# Substitutions in a nanobody designed against a Pseudomonas phage tail assembly chaperone

The target was a tail assembly chaperone from a Pseudomonas phage, or possibly one domain of it.

Target sequence: MSFAVRNDGQGWRPVSGPENVGADEWYCVGIPPDPVPLPLTEEELAASERSYRDKELARGVWLRDRHRDQLEIVMVTTLSAEQFTQLLVYMQALREWPQSPHFPDSQYRPVAPSWVTEQTEQTEQTE

Starting nanobody, numbered sequentially along the chain: QVQLQESGGGLVQPGGSLRLSCAASGDISRIVLMGWYRQAPGHQRELVAVKVGDYDLIYTESVKGRFTISRDNARKMVYLQMNSLKPEDTAVYYCNAQKFVFSGGGLEIADYWGQGTQVTVSS

Predicted starting complex, target first:
């Protein structure tokens, strides 16, 4: 079976011979390549980055509120003072992310403190 | 590009009070926190207090209840109120600011330091 494969990588269609291939296609005998996904639009990338930022802020708020609650009842806090400062700085960096000249390029997201993922996993297990 | 100037240090008797001031000038946009460090002779510099957002964080246990940190946003000033001073509080006190900067690698944090102000508590 033969195919006309789109030069842009977005798909293929069966054809009876090379004479049936369009100008923006190439003739393929055998298994045609898998389609290449379309790139996201600028608007879709920005929406995705805002969604990421909002999720990370919600995580940060939870950790911040736990720390305050622990202090209020004179409990040994789960986060050290240094970790709590890092958290607050990270949350502010997230609030500023959409104003970055690099937004919405995900390579330039604010970087979470290394300990945040471990603390979130422990929290999910104990809730 | 941030300049920090401390003031308010001096000689005081035990039990006395001092208020340290730090003025920030220059490119002060994106300052995320300001704080105070101190260094006594023969000791490492230690973090005393930090103002980040609405949070006041006292790091040195021995000064809790005696020192408070505050900020005047209109004047871009941060203060350290030091009450019930003790001889062990004798040190050079340094103002610190951390600022977000954009670089080729994204968002980074830069530290800025003042020259220091001497606090001497002697009986």
């Amino acid at each position: 079976m033969s195919f006309a494969v789109r030069n842009d990588g977005q798909g293929w269609r069966p054809v009876s011979g090379p004479e049936n291939v369009g100008a923006d296609e190439w003739y393929c005998v055998g298994i045609p390549p898998d389609p290449v996904p379309l790139p996201l639009t600028e608007e879709e990338l920005a929406a995705s980055e805002r969604s990421y930022r909002d999720k990370e802020l919600a995580r940060g708020v939870w950790l911040r509120d736990r720390h305050r609650d622990q202090l209020e009842i004179v409990m040994v806090t789960t986060l050290s003072a240094e970790q709590f400062t890092q958290l607050l700085v990270y949350m502010q960096a997230l609030r500023e992310w959409p104003q970055s000249p690099h937004f919405p390029d995900s390579q330039y997201r604010p970087v979470a403190p290394s300990w945040v993922t471990e603390q979130t996993e422990q929290t999910e297990q104990t809730e | 590009q941030v300049q920090l100037q401390e003031s308010g240090g001096g000689l005081v008797q035990p039990g006395g009070s001092l208020r340290l001031s730090c003025a920030a000038s220059g490119d002060i946009s994106r300052i995320v926190l300001m704080g105070w460090y101190r260094q006594a002779p023969g000791h490492q510099r230690e973090l005393v207090a930090v103002k980040v957002g609405d949070y006041d964080l006292i790091y040195t246990e021995s000064v809790k209840g005696r020192f408070t940190i505050s900020r005047d946003n209109a004047r871009k000033m941060v203060y350290l109120q030091m009450n019930s001073l003790k001889p062990e509080d004798t040190a050079v006190y340094y103002c610190n600011a951390q600022k977000f900067v954009f670089s080729g690698g994204g968002l980074e944090i830069a530290d800025y330091w003042g020259q220091g102000t001497q606090v001497t508590v002697s009986s």

All structures and effects on binding described here were computational predictions rather than measurements.

## 1. I58V/L107M

In the starting binder, I58 in CDR2 had no stable contact with the target, while L107 in CDR3 rested against target A93. The predicted outcome of I58V/L107M was improved engagement, and both substitutions were carried forward. V58 met target A81 and F84. M107 kept A93, reached target P110 and formed a backbone hydrogen bond with target Y108. The smaller valine may have fitted the helical surface better, and the flexible methionine may have bridged helix and loop, but their contributions could not be separated.

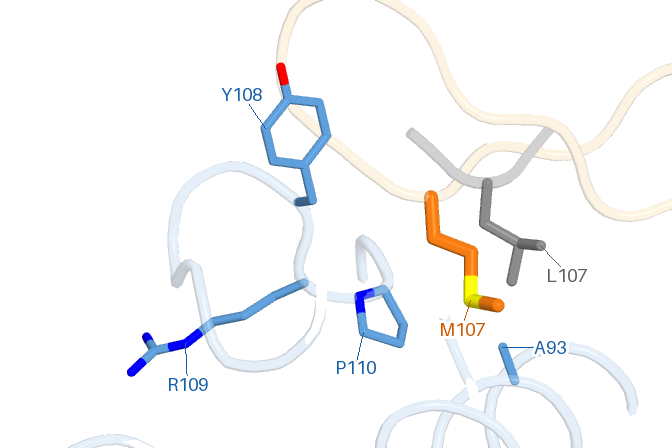
L107M near target A93, Y108, R109 and P110, with the old side chain gray, the new one orange and target residues blue. Only one of the repeated predictions is pictured each time, with dashes for its possible hydrogen bonds; the text goes by what most predictions agree on, which may be fewer bonds.

## 2. G106Q

Binder G106, in CDR3, only grazed target Q107, Y108 and R109. The binder bearing G106Q was predicted to hold the target far less well than the best design so far. Although the glutamine hydrogen-bonded to the backbone of target Q107, that bond evidently did not compensate, perhaps because a long polar side chain disturbed the loop's fit.

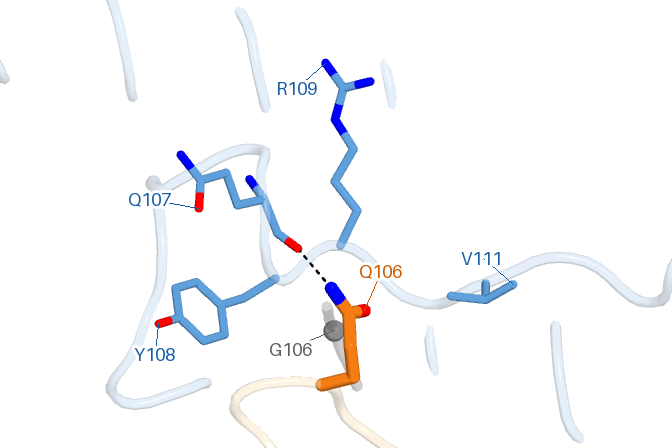
G106Q beside target Q107, Y108, R109 and V111.

## 3. V32A/D56E/F102Y/G105E

Binder V32 in CDR1 touched target Q92, and D56 in CDR2 formed a salt bridge with target R68 while contacting L88. In CDR3, F102 lay against target S100, P101 and H102, and G105 brushed target Q107 and Y108. Under these substitutions, predicted affinity fell sharply. The mutant could not be placed reliably on the target, so the cause remained uncertain. Lost packing at position 32, altered salt-bridge geometry and the added charge were all candidates.

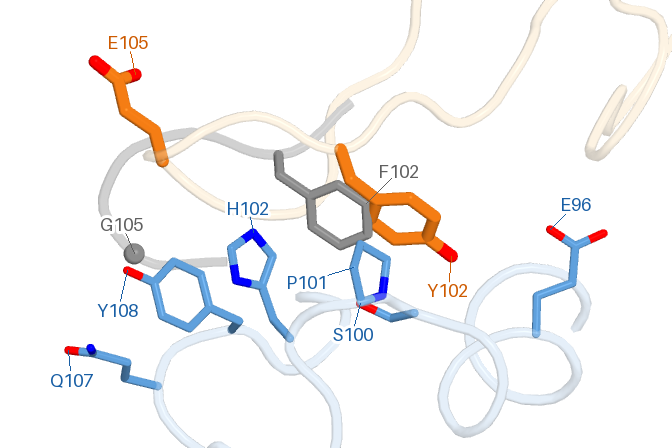
F102Y and G105E with target E96, S100, P101, H102, Q107 and Y108.

## 4. L33F/F100H

Binder L33 in CDR1 contacted target V89, and F100 in CDR3 covered target V89, Q92, A93 and E96. The L33F/F100H mutant was predicted to be a much weaker binder than the best design so far. No dependable binding mode emerged. A bulkier residue at 33 might have crowded the helix, or the polar histidine might have suited the patch around target V89 and A93 poorly.

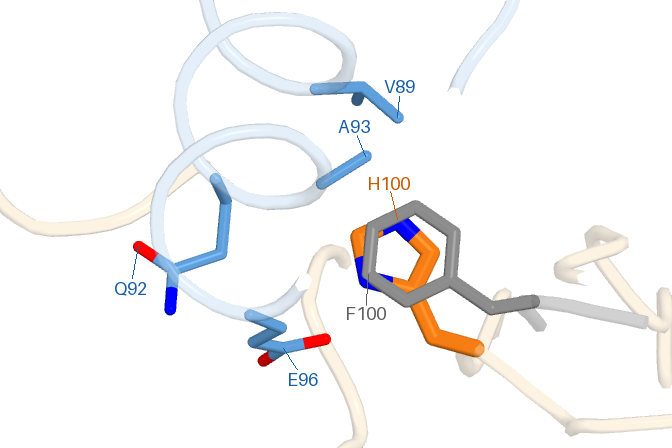
F100H with target V89, Q92, A93 and E96.

## 5. F102H

The ring of binder F102 lay along the target loop formed by S100, P101 and H102. The computed outcome of F102H was a large loss of engagement. The mutant's position on the target was unresolved. Because this substitution stood alone, it suggested that the smaller, more polar imidazole was a poor replacement for a benzene ring, which can stack favorably against proline.

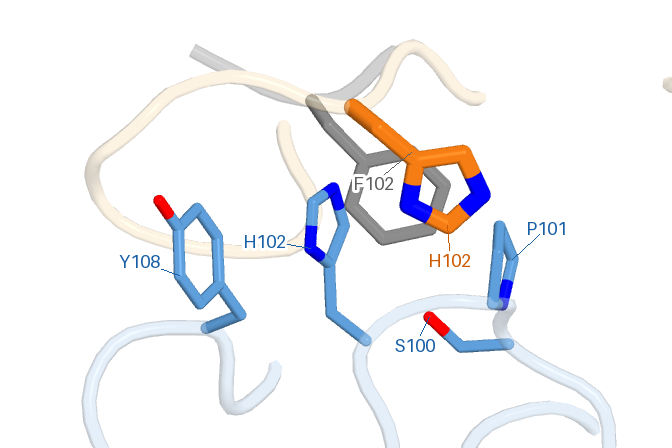
F102H, with the mutant laid onto the earlier design's pose, near target S100, P101, H102 and Y108.

## 6. V32I/L57I/F100L/G105H

Binder V32 touched target Q92, while L57 in CDR2 had no persistent contact. Binder F100 spanned target V89, Q92, A93 and E96, and G105 skimmed target Q107 and Y108. The binder bearing these substitutions was expected to adhere better than the best design so far, and all four were retained.

I32 now reached target V89 as well as Q92, whereas L100 kept only A93 and E96. I57 remained out of steady contact, and H105 just brushed target Y108. Binder M107 also gained target W97 and S100. Enlarging one side chain while shrinking another may have let CDR1 and CDR3 share the helix more comfortably, though no substitution could be credited individually.

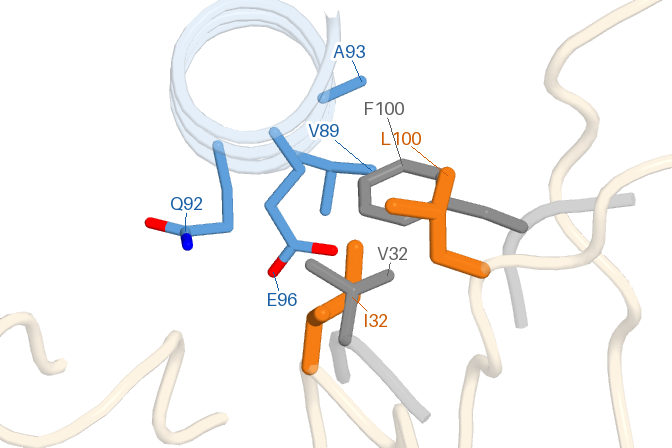
F100L and V32I against target V89, Q92, A93 and E96.

## 7. D56K/Y59D/L100V/I109V

Binder D56 paired with target R68 and touched L88, while Y59 in CDR2 grazed target A81. In CDR3, L100 contacted target A93 and E96, and I109 contacted target V89. Under these substitutions, modelled affinity moved downward.

K56 had no stable partner and V100 kept only target A93, while D59 and V109 preserved their predecessors' contacts. Binder Y55 gained target R64, F84 and a hydrogen bond to R68, but binder V58 lost A81 and F84. Placing a positive charge near the arginine plausibly displaced CDR2, and the shorter side chain at 100 may have added to the cost.

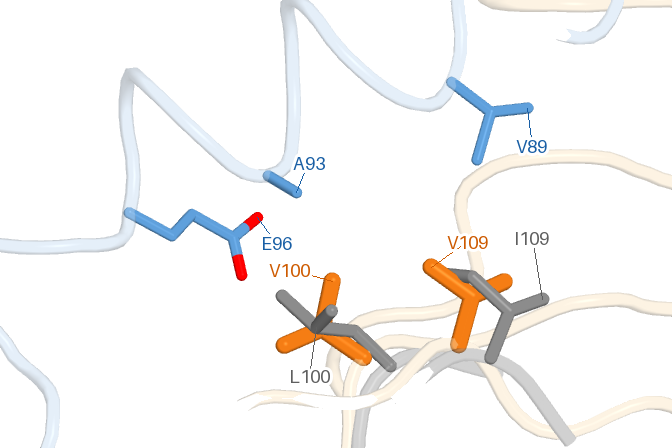
L100V and I109V with target V89, A93 and E96.

## 8. R30K

Binder R30, in CDR1, formed a salt bridge with target E96. The R30K mutant was predicted to bind about as well as the best design so far and was not adopted. The lysine kept the charge but made no lasting contact, which suggested that this salt bridge contributed little.

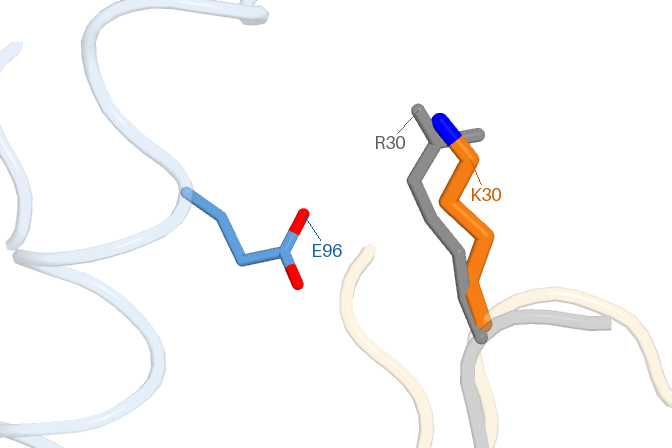
R30K near target E96.

## 9. I32G/V58P/L100P/G106K

Binder I32 contacted target V89 and Q92, V58 contacted A81 and F84, and L100 contacted A93 and E96. Binder G106 lay lightly against target H102 and Y108. The predicted outcome for engagement was a severe loss. No trustworthy complex was obtained. Three hydrophobic contact residues had been replaced by glycine or proline, which probably removed packing and altered the backbone, and the lysine may have contributed too.

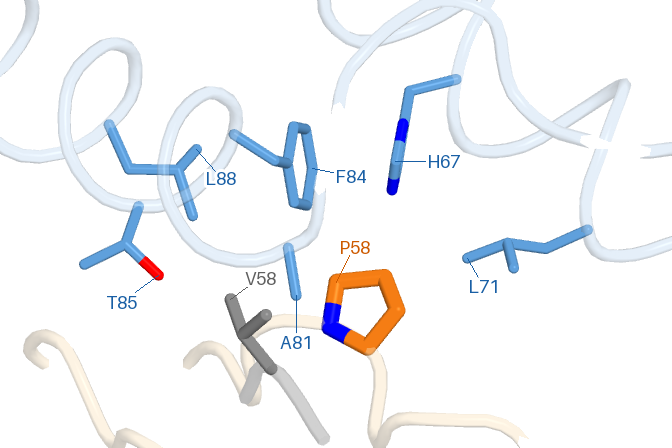
V58P, with the mutant laid onto the earlier design's pose, among target H67, L71, A81, F84, T85 and L88.

## 10. F102Y

Binder F102 at this stage rested on target S100 and P101. The binder bearing F102Y was predicted to hold the target about as well as the best design so far, and phenylalanine was kept. Tyrosine made the same contacts. Together with F102H, this suggested that the six-membered ring mattered and a hydroxyl was tolerated. It also made F102Y a less likely cause of the loss in mutant 3, although the background differed.

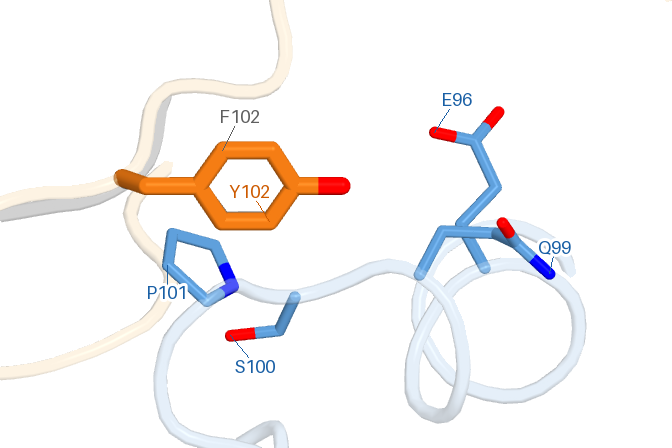
F102Y beside target E96, Q99, S100 and P101.

## 11. V50F/V52S/Y59N/L100F

In CDR2, binder V50 touched target T85, V52 touched L88 and Y59 grazed A81. Binder L100 sat against target A93 and E96. Under these substitutions, computed affinity dropped steeply. The mutant had no well-defined placement. Phenylalanine may have been too large at 50, and serine too polar beside target L88, but neither effect was isolated.

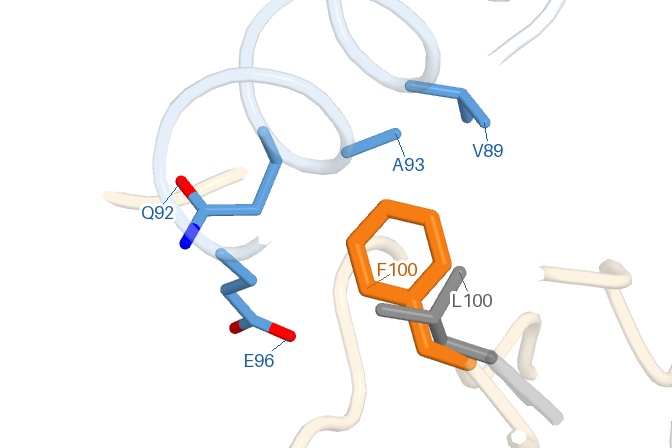
L100F with target V89, Q92, A93 and E96.

## 12. D56G/G106L

Binder D56 supplied the salt bridge to target R68 and a contact with L88, while G106 only skirted target H102 and Y108. The D56G/G106L mutant was predicted to be a weaker binder than the best design so far.

G56 lost the bridge and scarcely reached target L88, and L106 merely brushed target Y108 and V111. Binder F102 gained target H102, but binder S103 lost its backbone hydrogen bond to that residue, and M107 left target A93 and E96. The missing charge pair, the shifted CDR3 or both could have been responsible.

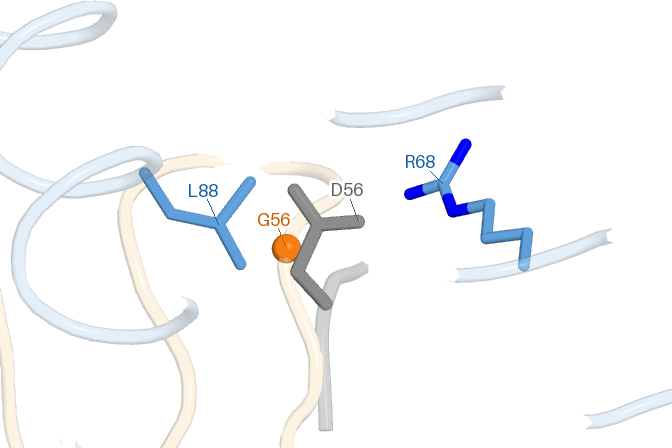
D56G near target R68 and L88.

## 13. G106M/M107Y

Binder G106 made only glancing contact with target H102 and Y108, whereas M107 lay among target A93, E96, W97, S100 and P110. The modelled outcome of G106M/M107Y was a major loss of engagement.

M106 reached target V111. Y107 hydrogen-bonded to target S100 and touched R109 and P110, but no longer contacted A93, E96 or W97. Binder F102 again gained target H102 as S103 lost its bond there. The rigid ring may have been unable to follow methionine's path to the helix, although M106 could have shared the blame.

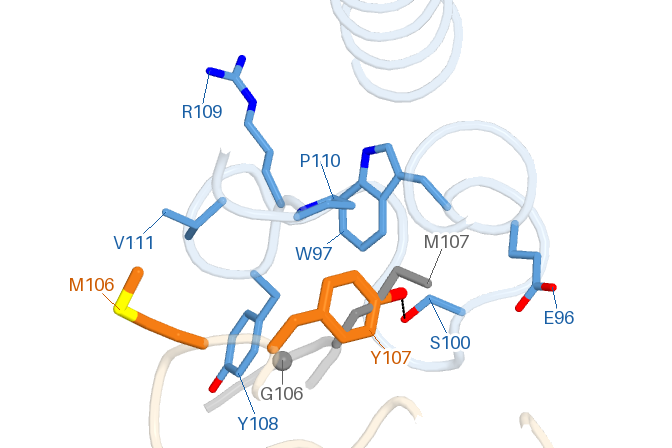
M107Y and G106M with target E96, W97, S100, Y108, R109, P110 and V111.

## 14. R30T/V50A/D56R/L100A

Binder R30 and D56 formed salt bridges with target E96 and R68, respectively, and D56 also touched L88. Binder V50 contacted target T85, and L100 contacted A93 and E96. The binder bearing these substitutions was expected to adhere far less well than the best design so far. Its binding mode could not be established. Repulsion between the new arginine and target R68 was one plausible cause, and packing lost to the two alanines was another.

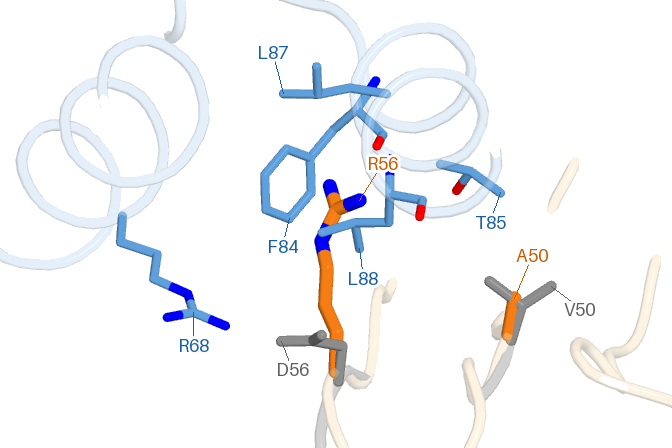
D56R and V50A, with the mutant laid onto the earlier design's pose, near target R68, F84, T85, L87 and L88.

## 15. G106P

Binder G106 lay at the margin of target H102 and Y108. Under G106P, predicted affinity moved upward, and the substitution was carried forward.

The proline settled against target V111, binder H105 engaged target Q107 and Y108, and binder M107 regained a backbone hydrogen bond with Y108. These gains came despite the loss of the binder's R30 salt bridge, its S103 hydrogen bond and its M107 contact with target A93. Since M106 had also reached V111 in a mutant that fared poorly, proline's advantage may have lain in restraining the backbone in a shape suited to the target loop.

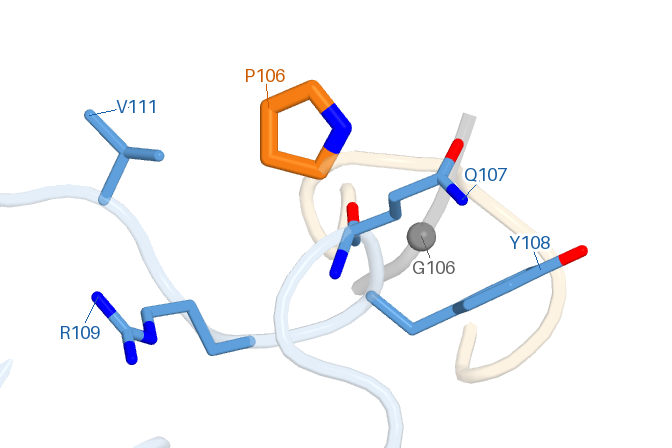
G106P, with the old binder laid onto the new pose, beside target Q107, Y108, R109 and V111.

## 16. G53P/D56P

In CDR2, binder G53 grazed target Q92, and D56 engaged target R68 and L88. The G53P/D56P mutant was predicted to be a far weaker binder than the best design so far. Neither proline held a steady contact. Binder Y55 gained target R64 and L88, and framework residue L47 formed a backbone hydrogen bond to target E82. The prolines probably distorted CDR2, in addition to removing its salt bridge.

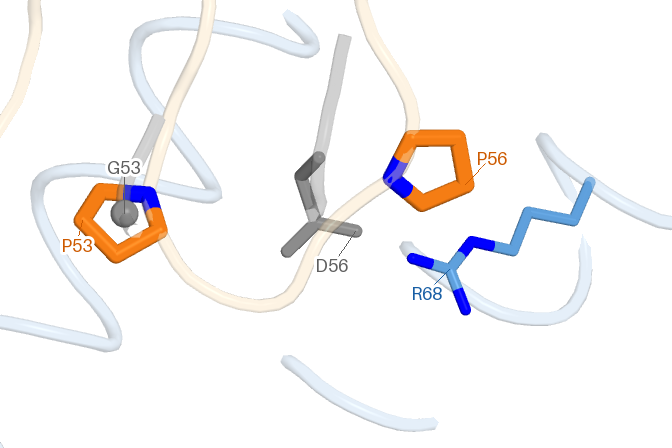
D56P and G53P, with the old binder laid onto the new pose, near target R68.

## 17. L100F/P106W

Binder L100 contacted target A93 and E96, and P106 contacted target V111. The computed outcome of L100F/P106W was a large loss of engagement.

F100 added target Q92, W106 kept V111, and binder F102 gained target H102. However, binder L33 lost target V89, H105 lost target Q107, and M107 lost its backbone bond to target Y108. Phenylalanine at 100 had been accommodated in the starting design, so the loss of proline's restraint was an attractive explanation, though the pair was not separated.

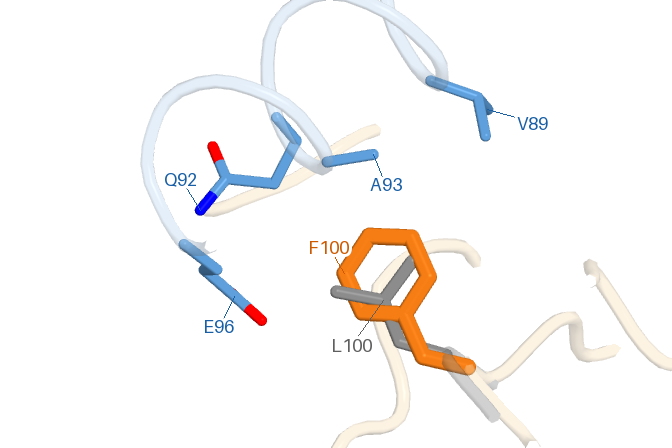
L100F against target V89, Q92, A93 and E96.

## What the predictions favored

The best design overall was mutant 15, which carried V32I/L57I/I58V/F100L/G105H/G106P/L107M. It was predicted to bind far better than the starting nanobody, with a confidently modelled interface.

Final sequence: QVQLQESGGGLVQPGGSLRLSCAASGDISRIILMGWYRQAPGHQRELVAVKVGDYDIVYTESVKGRFTISRDNARKMVYLQMNSLKPEDTAVYYCNAQKLVFSGHPMEIADYWGQGTQVTVSS

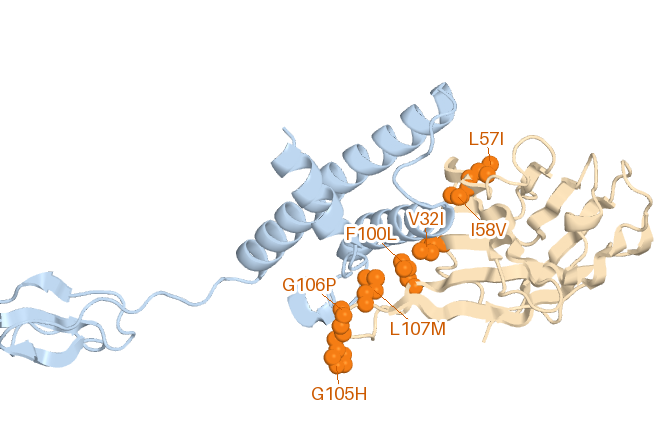
The final complex, with the target pale blue, the binder pale orange and side chains differing from the start as orange spheres.

Along the target helix from A81 to E96, the predictions favored medium-sized aliphatic side chains. Binder I32, L33 and I109 converged on target V89, binder L47, V50, V52 and V58 covered the surface from A81 to V89, and binder L100 met A93 and E96. Aspartate at binder position 56 paired with target R68. Every mutant replacing it fared worse, although each carried other substitutions. The salt bridge from binder R30 appeared dispensable.

At the target's loops, the predictions favored phenylalanine or tyrosine at binder position 102 against P101, and a compact, constraining proline at 106 beside V111. Binder H105 lay against target Q107 and Y108, while the flexible M107 reached target W97 and P110 and formed backbone bonds with Y108 and R109.

The clearest substitutions to avoid were histidine at binder position 102 and glutamine at 106. Evidence from combined substitutions also argued against other long or bulky residues at 106, tyrosine at 107, positive charge at 56, prolines in CDR2, and very small or polar replacements for the aliphatic residues facing the helix.